The target was the probable flavin-dependent thymidylate synthase of a Mycobacterium phage.

Target sequence: MKVQLIASTILEDPSWAGTDYVGDDETVTSADELAEFAGRNCYLSFDRPNPKTRENVDYLNHILDVGHESVLEHSSATFYIEASRSVLTELERHRHLSFSVVSQRYVDPTELGIHVPPAFTELSGSDADKAKEVLLDVQSFAQEAYEYLVHIFSDAGFPRKKAREAARAVLPNMTNSPMVVTGNHRAWRYVIKNRWHEAADAEIRELAGELLRQLREIAPNTYQDIPTEPYSYGG

Starting minibinder sequence: MKEFERLLEEVRQAPRKDLLDKMYAALLLNHATRIRLGEAYWAGEISKEERARLKAEAYRKYREIVDLVEELKERRAQ

Modelled complex:
Amino acid sequence: MKVQLIASTILEDPSWAGTDYVGDDETVTSADELAEFAGRNCYLSFDRPNPKTRENVDYLNHILDVGHESVLEHSSATFYIEASRSVLTELERHRHLSFSVVSQRYVDPTELGIHVPPAFTELSGSDADKAKEVLLDVQSFAQEAYEYLVHIFSDAGFPRKKAREAARAVLPNMTNSPMVVTGNHRAWRYVIKNRWHEAADAEIRELAGELLRQLREIAPNTYQDIPTEPYSYGG
Amino acid sequence: MKEFERLLEEVRQAPRKDLLDKMYAALLLNHATRIRLGEAYWAGEISKEERARLKAEAYRKYREIVDLVEELKERRAQ
């Protein structure tokens, strides 16, 4: 699995707005400060009248505590992700994300590789080898079957794209699906709350953990309330 | 491996209408070979390295048959 932040929103200069807003400490990131600016606009609190919420971390803690997460929508992060089709299918359920995904109609998917599910690393000794061997045998047969089916449809007069569209039916869920995914920080927080959880499938939980690690680098105060370990069953 | 060479010769002789059947036979032969090599490895009859080498050789012979089928399909499309 590959997860790489490749773009994020940069705050220009909030003083251009001509308000009495005083900028945050230079250590506050663009995403955290933009959320604060937006929130202070909603309550006309640019001059920071409440000492308990004067600092960015404390202000955003208040925003998160009262659930005013709409101010987090003004800053976005874009990731390059290499994950299985299983992960893609689950991630696409999050309606507030934007996707650019490799097309199995235009690209020969036999060149994409596969993702071995995380549970395979929990096996020991010969069981681990035997289980991985089954995956590799299925992958090899699927690639060969895919190629054979493309020939069947091509001989029947189908264009290459239509032949590939039909033949991809034999490709396993573990097939790599490279994607570019953009969301605002409210959207990413929703992904993390649902997928950084013991109940989530292990593969998308791994994705959520790596997303969280990188999101905290660009917006530490926006993610201050998210636990380091996965959310547990509410019991 | 003799099975692959026999199948390759069958491809050289096959009419166009039979070429995809030969390609499917090569697909099945390569898969069956992979399974047999796995069984031999787990039985201690071959090493991990020998298994890997023989799987790669089988795949190369499979690939040779597929490439020939593709070539002959184009030439015999007349």

All structures and changes in binding described here were computed, and none was measured.

The first variant made K73L in the starting design, which served as the initial template. The binder's K73, on helix 3, hydrogen-bonded to target H151 and formed a salt bridge with target D155. The variant was predicted to show weaker binding than the template. It could not be placed reliably on the target, but leucine can make neither polar interaction, which may explain the loss.

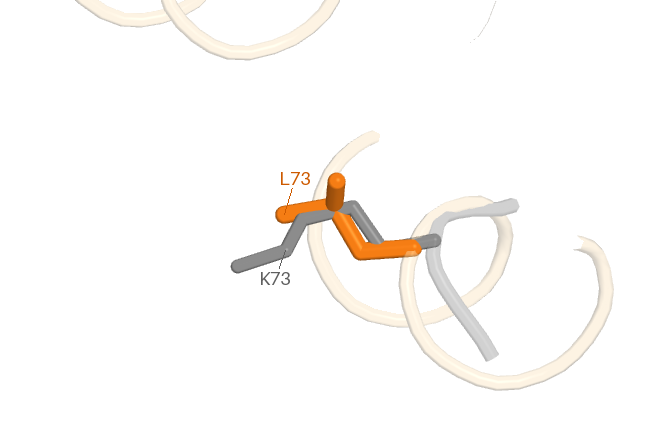
K73L is shown with the old binder laid onto the new pose, the old side chain gray and the new one orange; target residues, blue in other close-ups, are too distant to be drawn. The close-ups each come from a single predicted structure, whose polar contacts are dashed; only those that persist from model to model count as bonds in the text.

The next variant combined H31M, W42Y and K73W. On binder helix 2, H31 rested against target F141, while W42 lay across target S126, D129 and K130 and hydrogen-bonded to E133. K73 held target H151 and D155. In the modelled complex, this was an affinity-reducing change. No dependable pose emerged, and with three interface residues replaced together, none could be singled out.

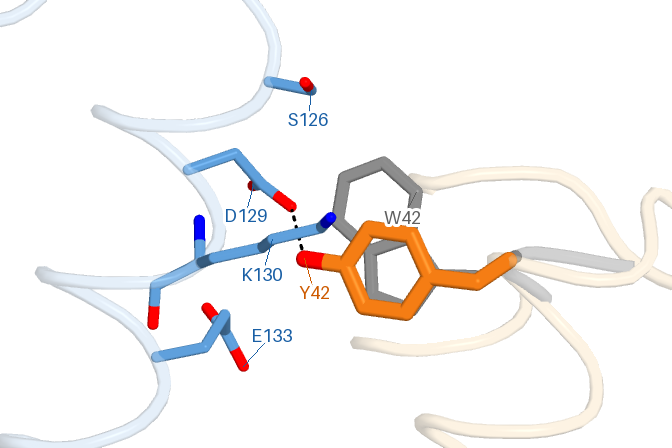
W42Y is shown with target S126, D129, K130 and E133.

K73L then returned alongside V11A and R63K. The binder's V11, on helix 1, had no steady target contact, R63 paired with target E147, and K73 with D155. This variant was expected to bind about as tightly as the template, which was retained. K63 preserved the salt bridge to E147, while L73 only grazed D155. New salt bridges from binder K48 and R51 to target D129 may have offset the loss of K73.

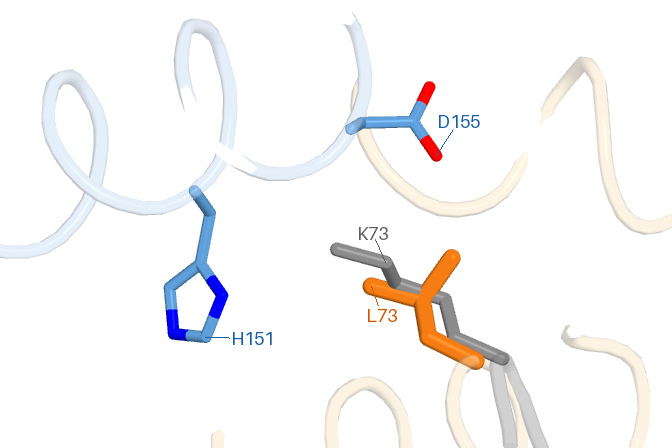
K73L is shown with target H151 and D155.

E70Y replaced a helix 3 glutamate that packed against and hydrogen-bonded to target H151, but also sat near the like charge of target E147. With this mutation, predicted binding stayed put, and so did the template. The new contacts were uncertain. Relief from charge repulsion could have been balanced by losing the glutamate's hydrogen bond.

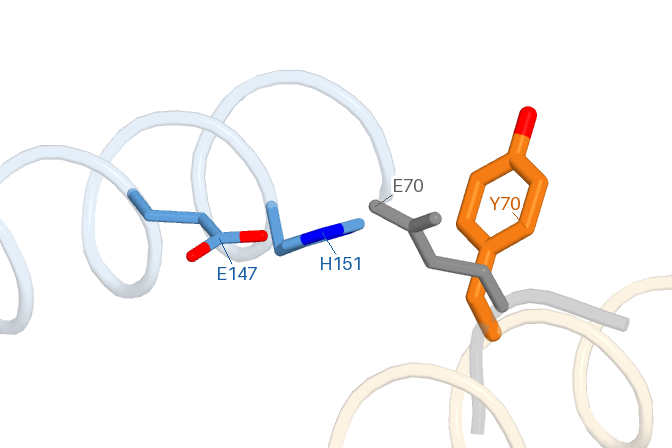
E70Y is shown beside target E147 and H151.

M23Y, Y59Q and K73L came together. The binder's M23, on helix 2, lay against target E147, Y148 and H151; Y59 only brushed target E144; and K73 engaged target H151 and D155. In a word, the prediction was neutral, and the variant was set aside. Its pose was unreliable. Since K73L alone had been unfavorable, one or both companions may have compensated.

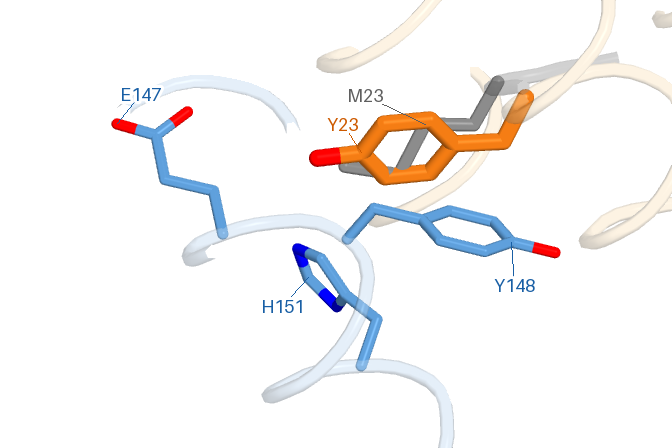
M23Y is shown with target E147, Y148 and H151.

Another variant carried M23L, W42R and Y59E. These altered the methionine against target E147, Y148 and H151, the tryptophan covering target S126, D129, K130 and E133, and the tyrosine at the edge of target E144. It was predicted to show weaker binding than the template, with no clear placement. The earlier variant lacking W42 had also fared poorly, suggesting that its broad ring was useful, although neither variant isolated that position.

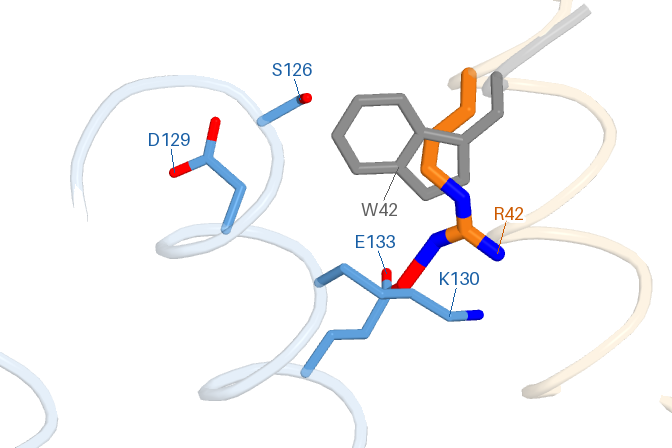
W42R is shown with target S126, D129, K130 and E133.

Y62K changed a single helix 3 residue, a tyrosine that leaned on target E144. For the modelled complex, the mutation was affinity-reducing. The lysine's contacts could not be established. A positive charge near a glutamate looks attractive on paper, but a flexible lysine probably could not replace the flat packing surface of the ring.

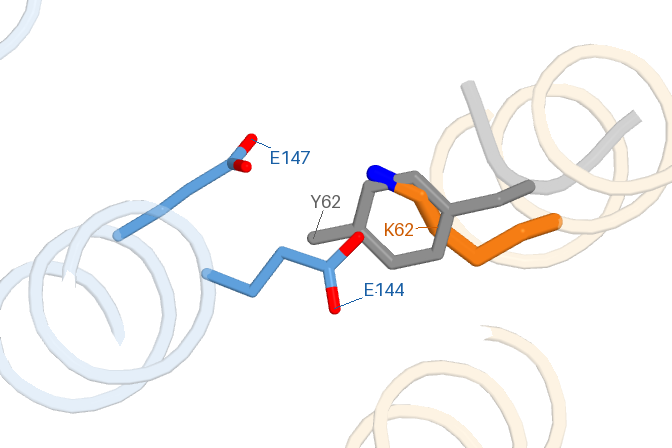
Y62K is shown near target E144 and E147.

L20Y and Y24V altered neighboring turns of helix 2, where L20 nestled against target H151, I152 and D155 and Y24 met target Y148. The pair was expected to bind more weakly than the template, and gave no trustworthy pose. Enlarging one side chain while shrinking the other may have spoiled the fit to this largely nonpolar patch, though either mutation could have been responsible.

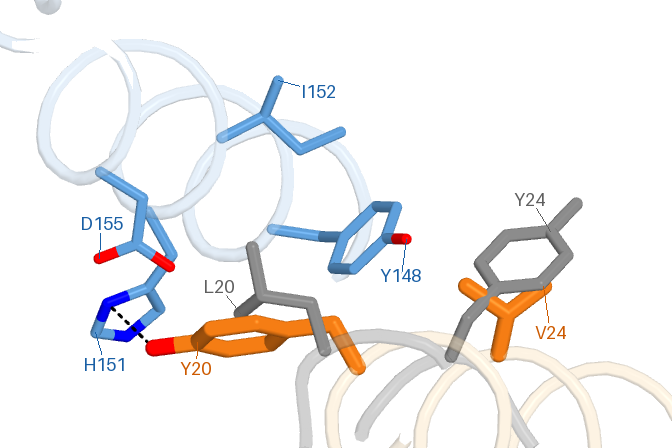
L20Y and Y24V are shown with target Y148, H151, I152 and D155.

N30A removed a helix 2 asparagine that hydrogen-bonded to target E144. With alanine there, predicted binding went up slightly, and this variant became the template. A30 hardly reached E144. Elsewhere, binder L27 gained contact with target Y148, and binder K48 and K55 formed salt bridges with target D129 and E133, respectively, while W42 and R51 lost their polar links to E133. Alanine favors helices, so a steadier helix or the adjusted fit may have outweighed the lost hydrogen bond.

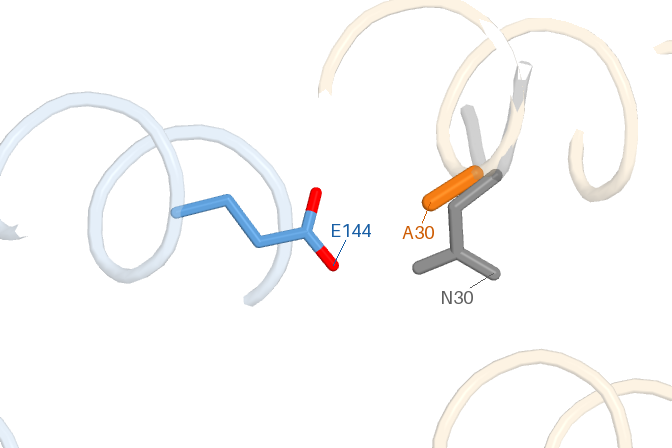
N30A is shown beside target E144.

L27N and A30H were tried on that template, in which L27 touched target F141, E144 and Y148 and A30 skimmed E144. The computed result was, in a word, neutral, so neither was kept. N27 still met F141 and E144 but not Y148, and H30 packed against E144 and hydrogen-bonded to it. Binder R34 switched its salt bridge from target E144 to D137. Gains and losses appeared to cancel.

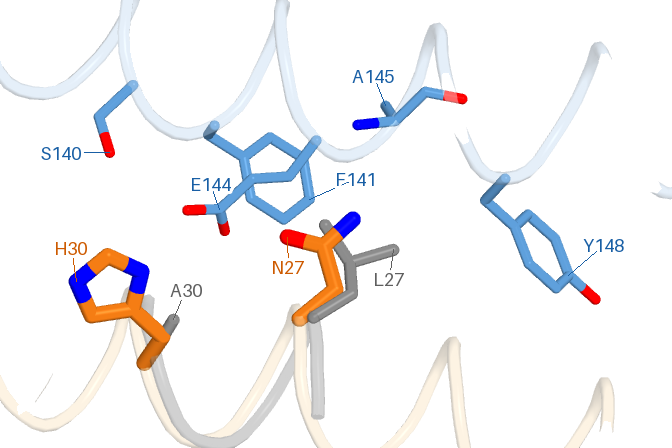
L27N and A30H are shown with target S140, F141, E144, A145 and Y148.

M23E and R51Q followed. The binder's M23 had been lying against target E147, Y148 and H151, and R51, on helix 3, against target E133. The variant was predicted to show slightly stronger binding than the template, and both mutations were carried forward. E23 kept contact with Y148 and H151 and added a hydrogen bond to H151, while Q51 hydrogen-bonded to E133. Binder R16 also gained a salt bridge to target D155. These polar links plausibly helped, but the two mutations' shares could not be separated.

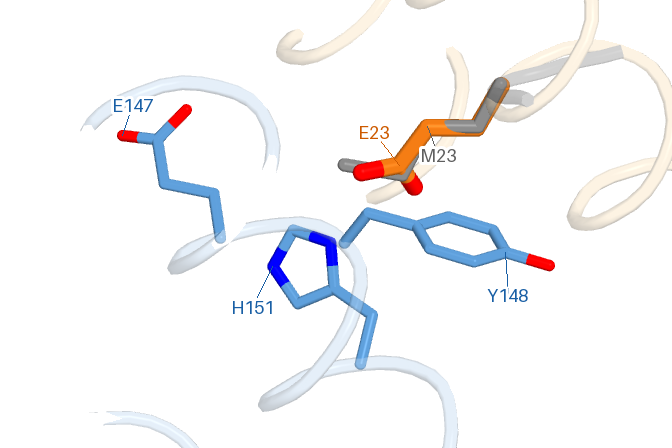
M23E is shown with target E147, Y148 and H151.

H31D put an aspartate in place of the helix 2 histidine that rested on target F141. In the modelled complex, this was a strongly affinity-reducing change, and the binder had no convincing pose. A short, charged side chain is a poor partner for a phenyl ring, and negative charge facing an already acidic surface probably made matters worse. Aspartate's low preference for helices may also have contributed.

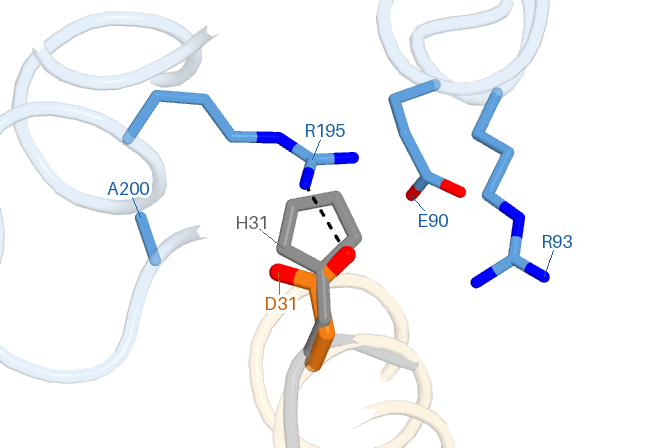
H31D is shown with the old binder laid onto the new pose, along with target E90, R93, R195 and A200.

K55R, E70I and K73M all fell on helix 3. K55 had formed salt bridges with target E133 and D137, E70 had packed against and hydrogen-bonded to target H151, and K73 had paired with target D155. The variant was expected to bind more tightly, and it became the template. R55 bridged to E133, I70 lay against H151, and M73 against D155, while binder R34 and I35 picked up contacts with target D137. Nonpolar packing may have suited this end of the helix, and with binder R16 available to pair with D155, K73 was perhaps easier to spare. No single mutation could take the credit.

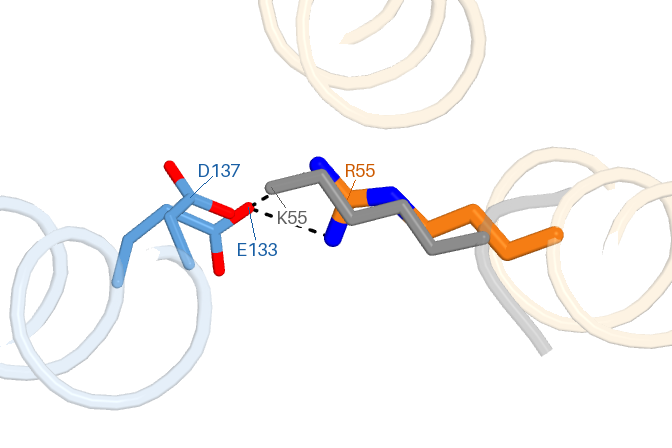
K55R is shown with target E133 and D137.

E23W and I70D changed two binder residues that shared target H151. E23 hydrogen-bonded to it and also touched target Y148, while I70 packed against it. With both mutations, predicted binding went down sharply. W23 contacted target E147, Y148 and H151, and D70 hydrogen-bonded to H151, so the contacts alone did not explain so large a drop. Possible causes were the lost isoleucine packing, an acid returning near E147, or the bulk of tryptophan.

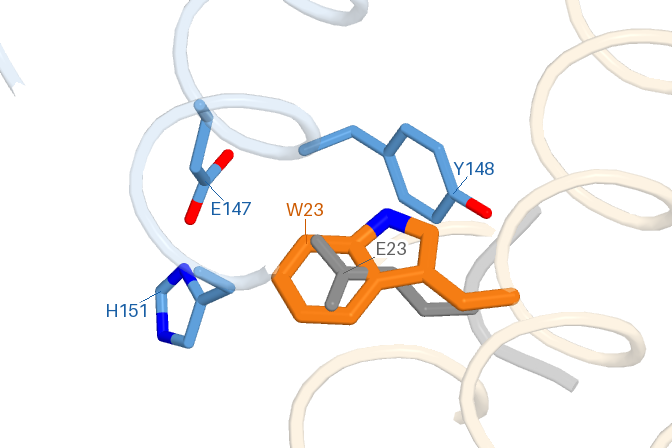
E23W is shown with target E147, Y148 and H151.

L27A, R36A and L68A introduced three alanines. The binder's L27 touched target F141, E144, A145 and Y148, whereas R36 on helix 2 and L68 on helix 3 had no lasting target contacts. In a word, the prediction was better, and all three joined the template. A27 only grazed F141 and E144, and the other two alanines remained out of steady contact. Binder Y24 and L28, however, now reached target F141. A smaller residue at position 27 may have let its neighbors settle closer, although the two other mutations could also have mattered.

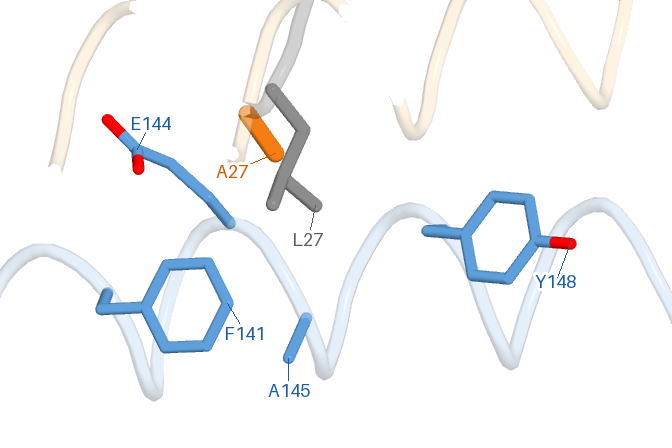
L27A is shown with target F141, E144, A145 and Y148.

E23W and I70D were then combined with A30R. In this template, E23 touched target Y148 and hydrogen-bonded to H151 while sitting near the like-charged E147; I70 lay against target H151, and A30 scarcely met target E144. The variant was predicted to show far weaker binding than the template. Its contacts could not be assigned, but a second large loss with E23W and I70D cast suspicion on that pair and left the effect of A30R unknown.

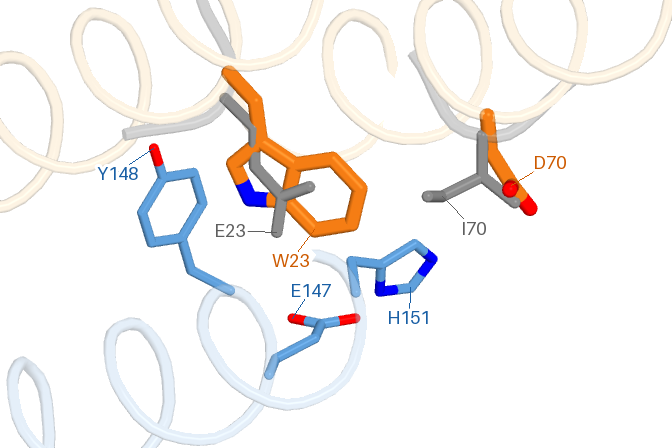
E23W and I70D are shown with target E147, Y148 and H151.

E5D and I70P changed a helix 1 glutamate with no regular target contact and the isoleucine against target H151. For the computed complex, this was a strongly affinity-reducing change, without a reliable pose. Proline was the likelier cause, since it lacks the backbone amide hydrogen that a helix uses for hydrogen bonding and could have distorted helix 3.

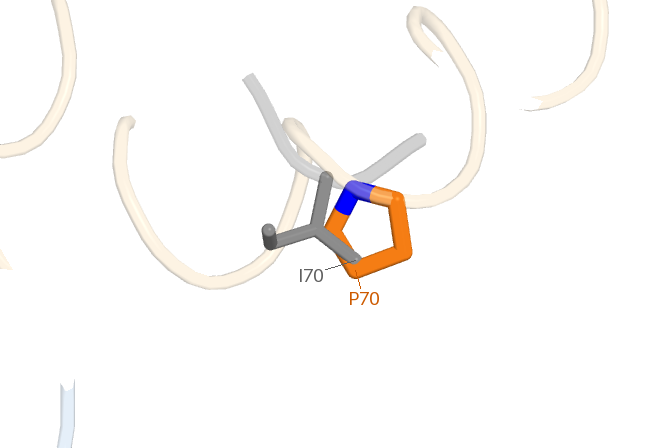
I70P is shown with the old binder laid onto the new pose and no target residue near enough to draw.

E23R, R34F and Y62K were made together. E23 engaged target Y148 and H151, R34 on helix 2 touched target S140 and formed a salt bridge with E144, and Y62 leaned on that same glutamate. The variant was expected to bind far more weakly than the template, and its placement was uncertain. Y62K had already been unfavorable alone, and losing the polar contacts of E23 or adding a ring at position 34 may have compounded it.

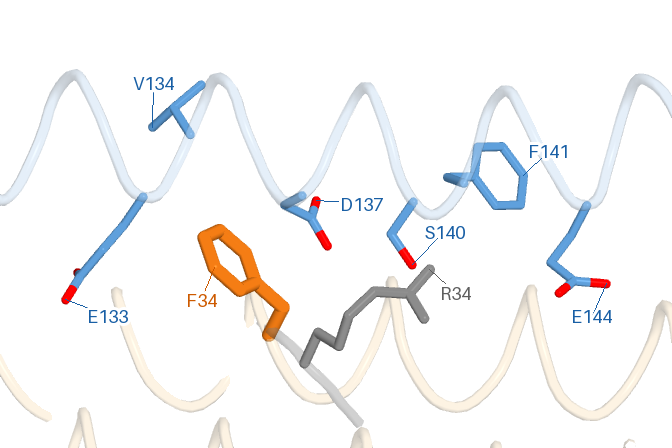
R34F is shown with target E133, V134, D137, S140, F141 and E144.

R34N changed only the arginine that touched target S140 and paired with E144. With asparagine there, predicted binding stayed about level, and the template was retained. N34 made just glancing contact with target D137 and S140. The arginine's salt bridge therefore seemed to add little, as is common when charged groups can interact with water instead.

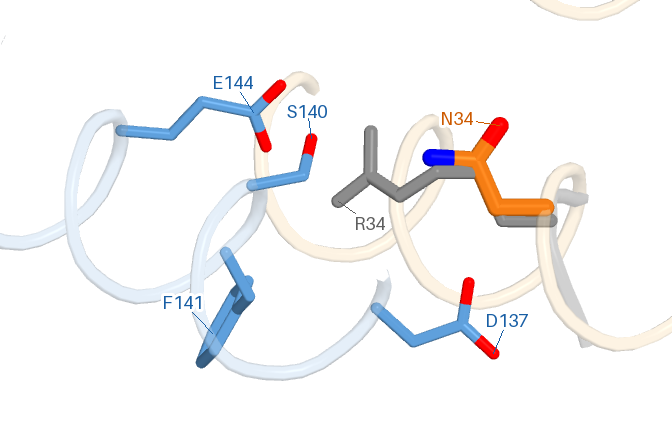
R34N is shown with target D137, S140, F141 and E144.

The best design overall carried M23E, L27A, N30A, R36A, R51Q, K55R, L68A, E70I and K73M. It was predicted to bind far better than the starting design, with moderate confidence in its modelled interface.

Final sequence: MKEFERLLEEVRQAPRKDLLDKEYAAALLAHATRIALGEAYWAGEISKEEQARLRAEAYRKYREIVDAVIELMERRAQ

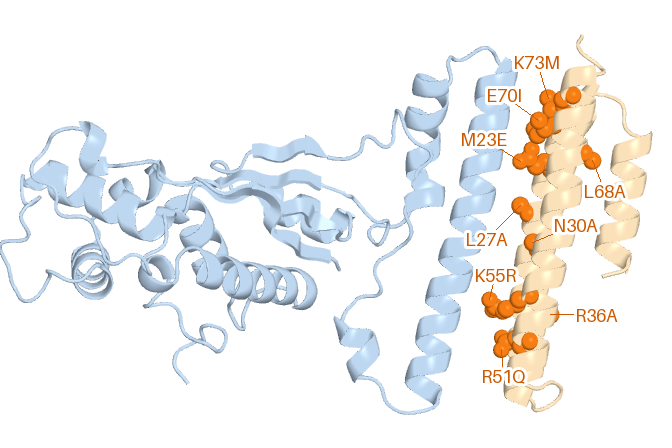
The whole final complex is shown with the target pale blue, the binder pale orange, and the side chains that differ from the start as orange spheres.

The predictions favored a binder that laid helices 2 and 3 along the target's acidic helical surface from S126 to D155, while covering F141, Y148, H151 and I152. That cover came from nonpolar or ring-bearing side chains at binder L20, Y24, L28, H31 and I70, with E23 hydrogen-bonding to target H151. Binder Y62 lay against target E144, M73 against D155, and W42 across the end around K130. Single mutations supported keeping H31 and Y62, whereas the evidence for L20, E23, Y24, W42 and I70 came from combinations. Small side chains suited binder position 30 and, less certainly, position 27.

Around this packing, the favored design met the target's acids with basic or neutral polar groups: binder R16 with D155, Q51 with E133, R55 with D137 and R63 with E147. Not every salt bridge was needed, as R34N suggested. The predictions argued against aspartate at binder position 31, lysine at 62, tryptophan at 23 together with aspartate at 70, and probably proline within helix 3. On the whole, they favored preserving the helices and their close packing over adding a charge simply because an opposite one lay nearby.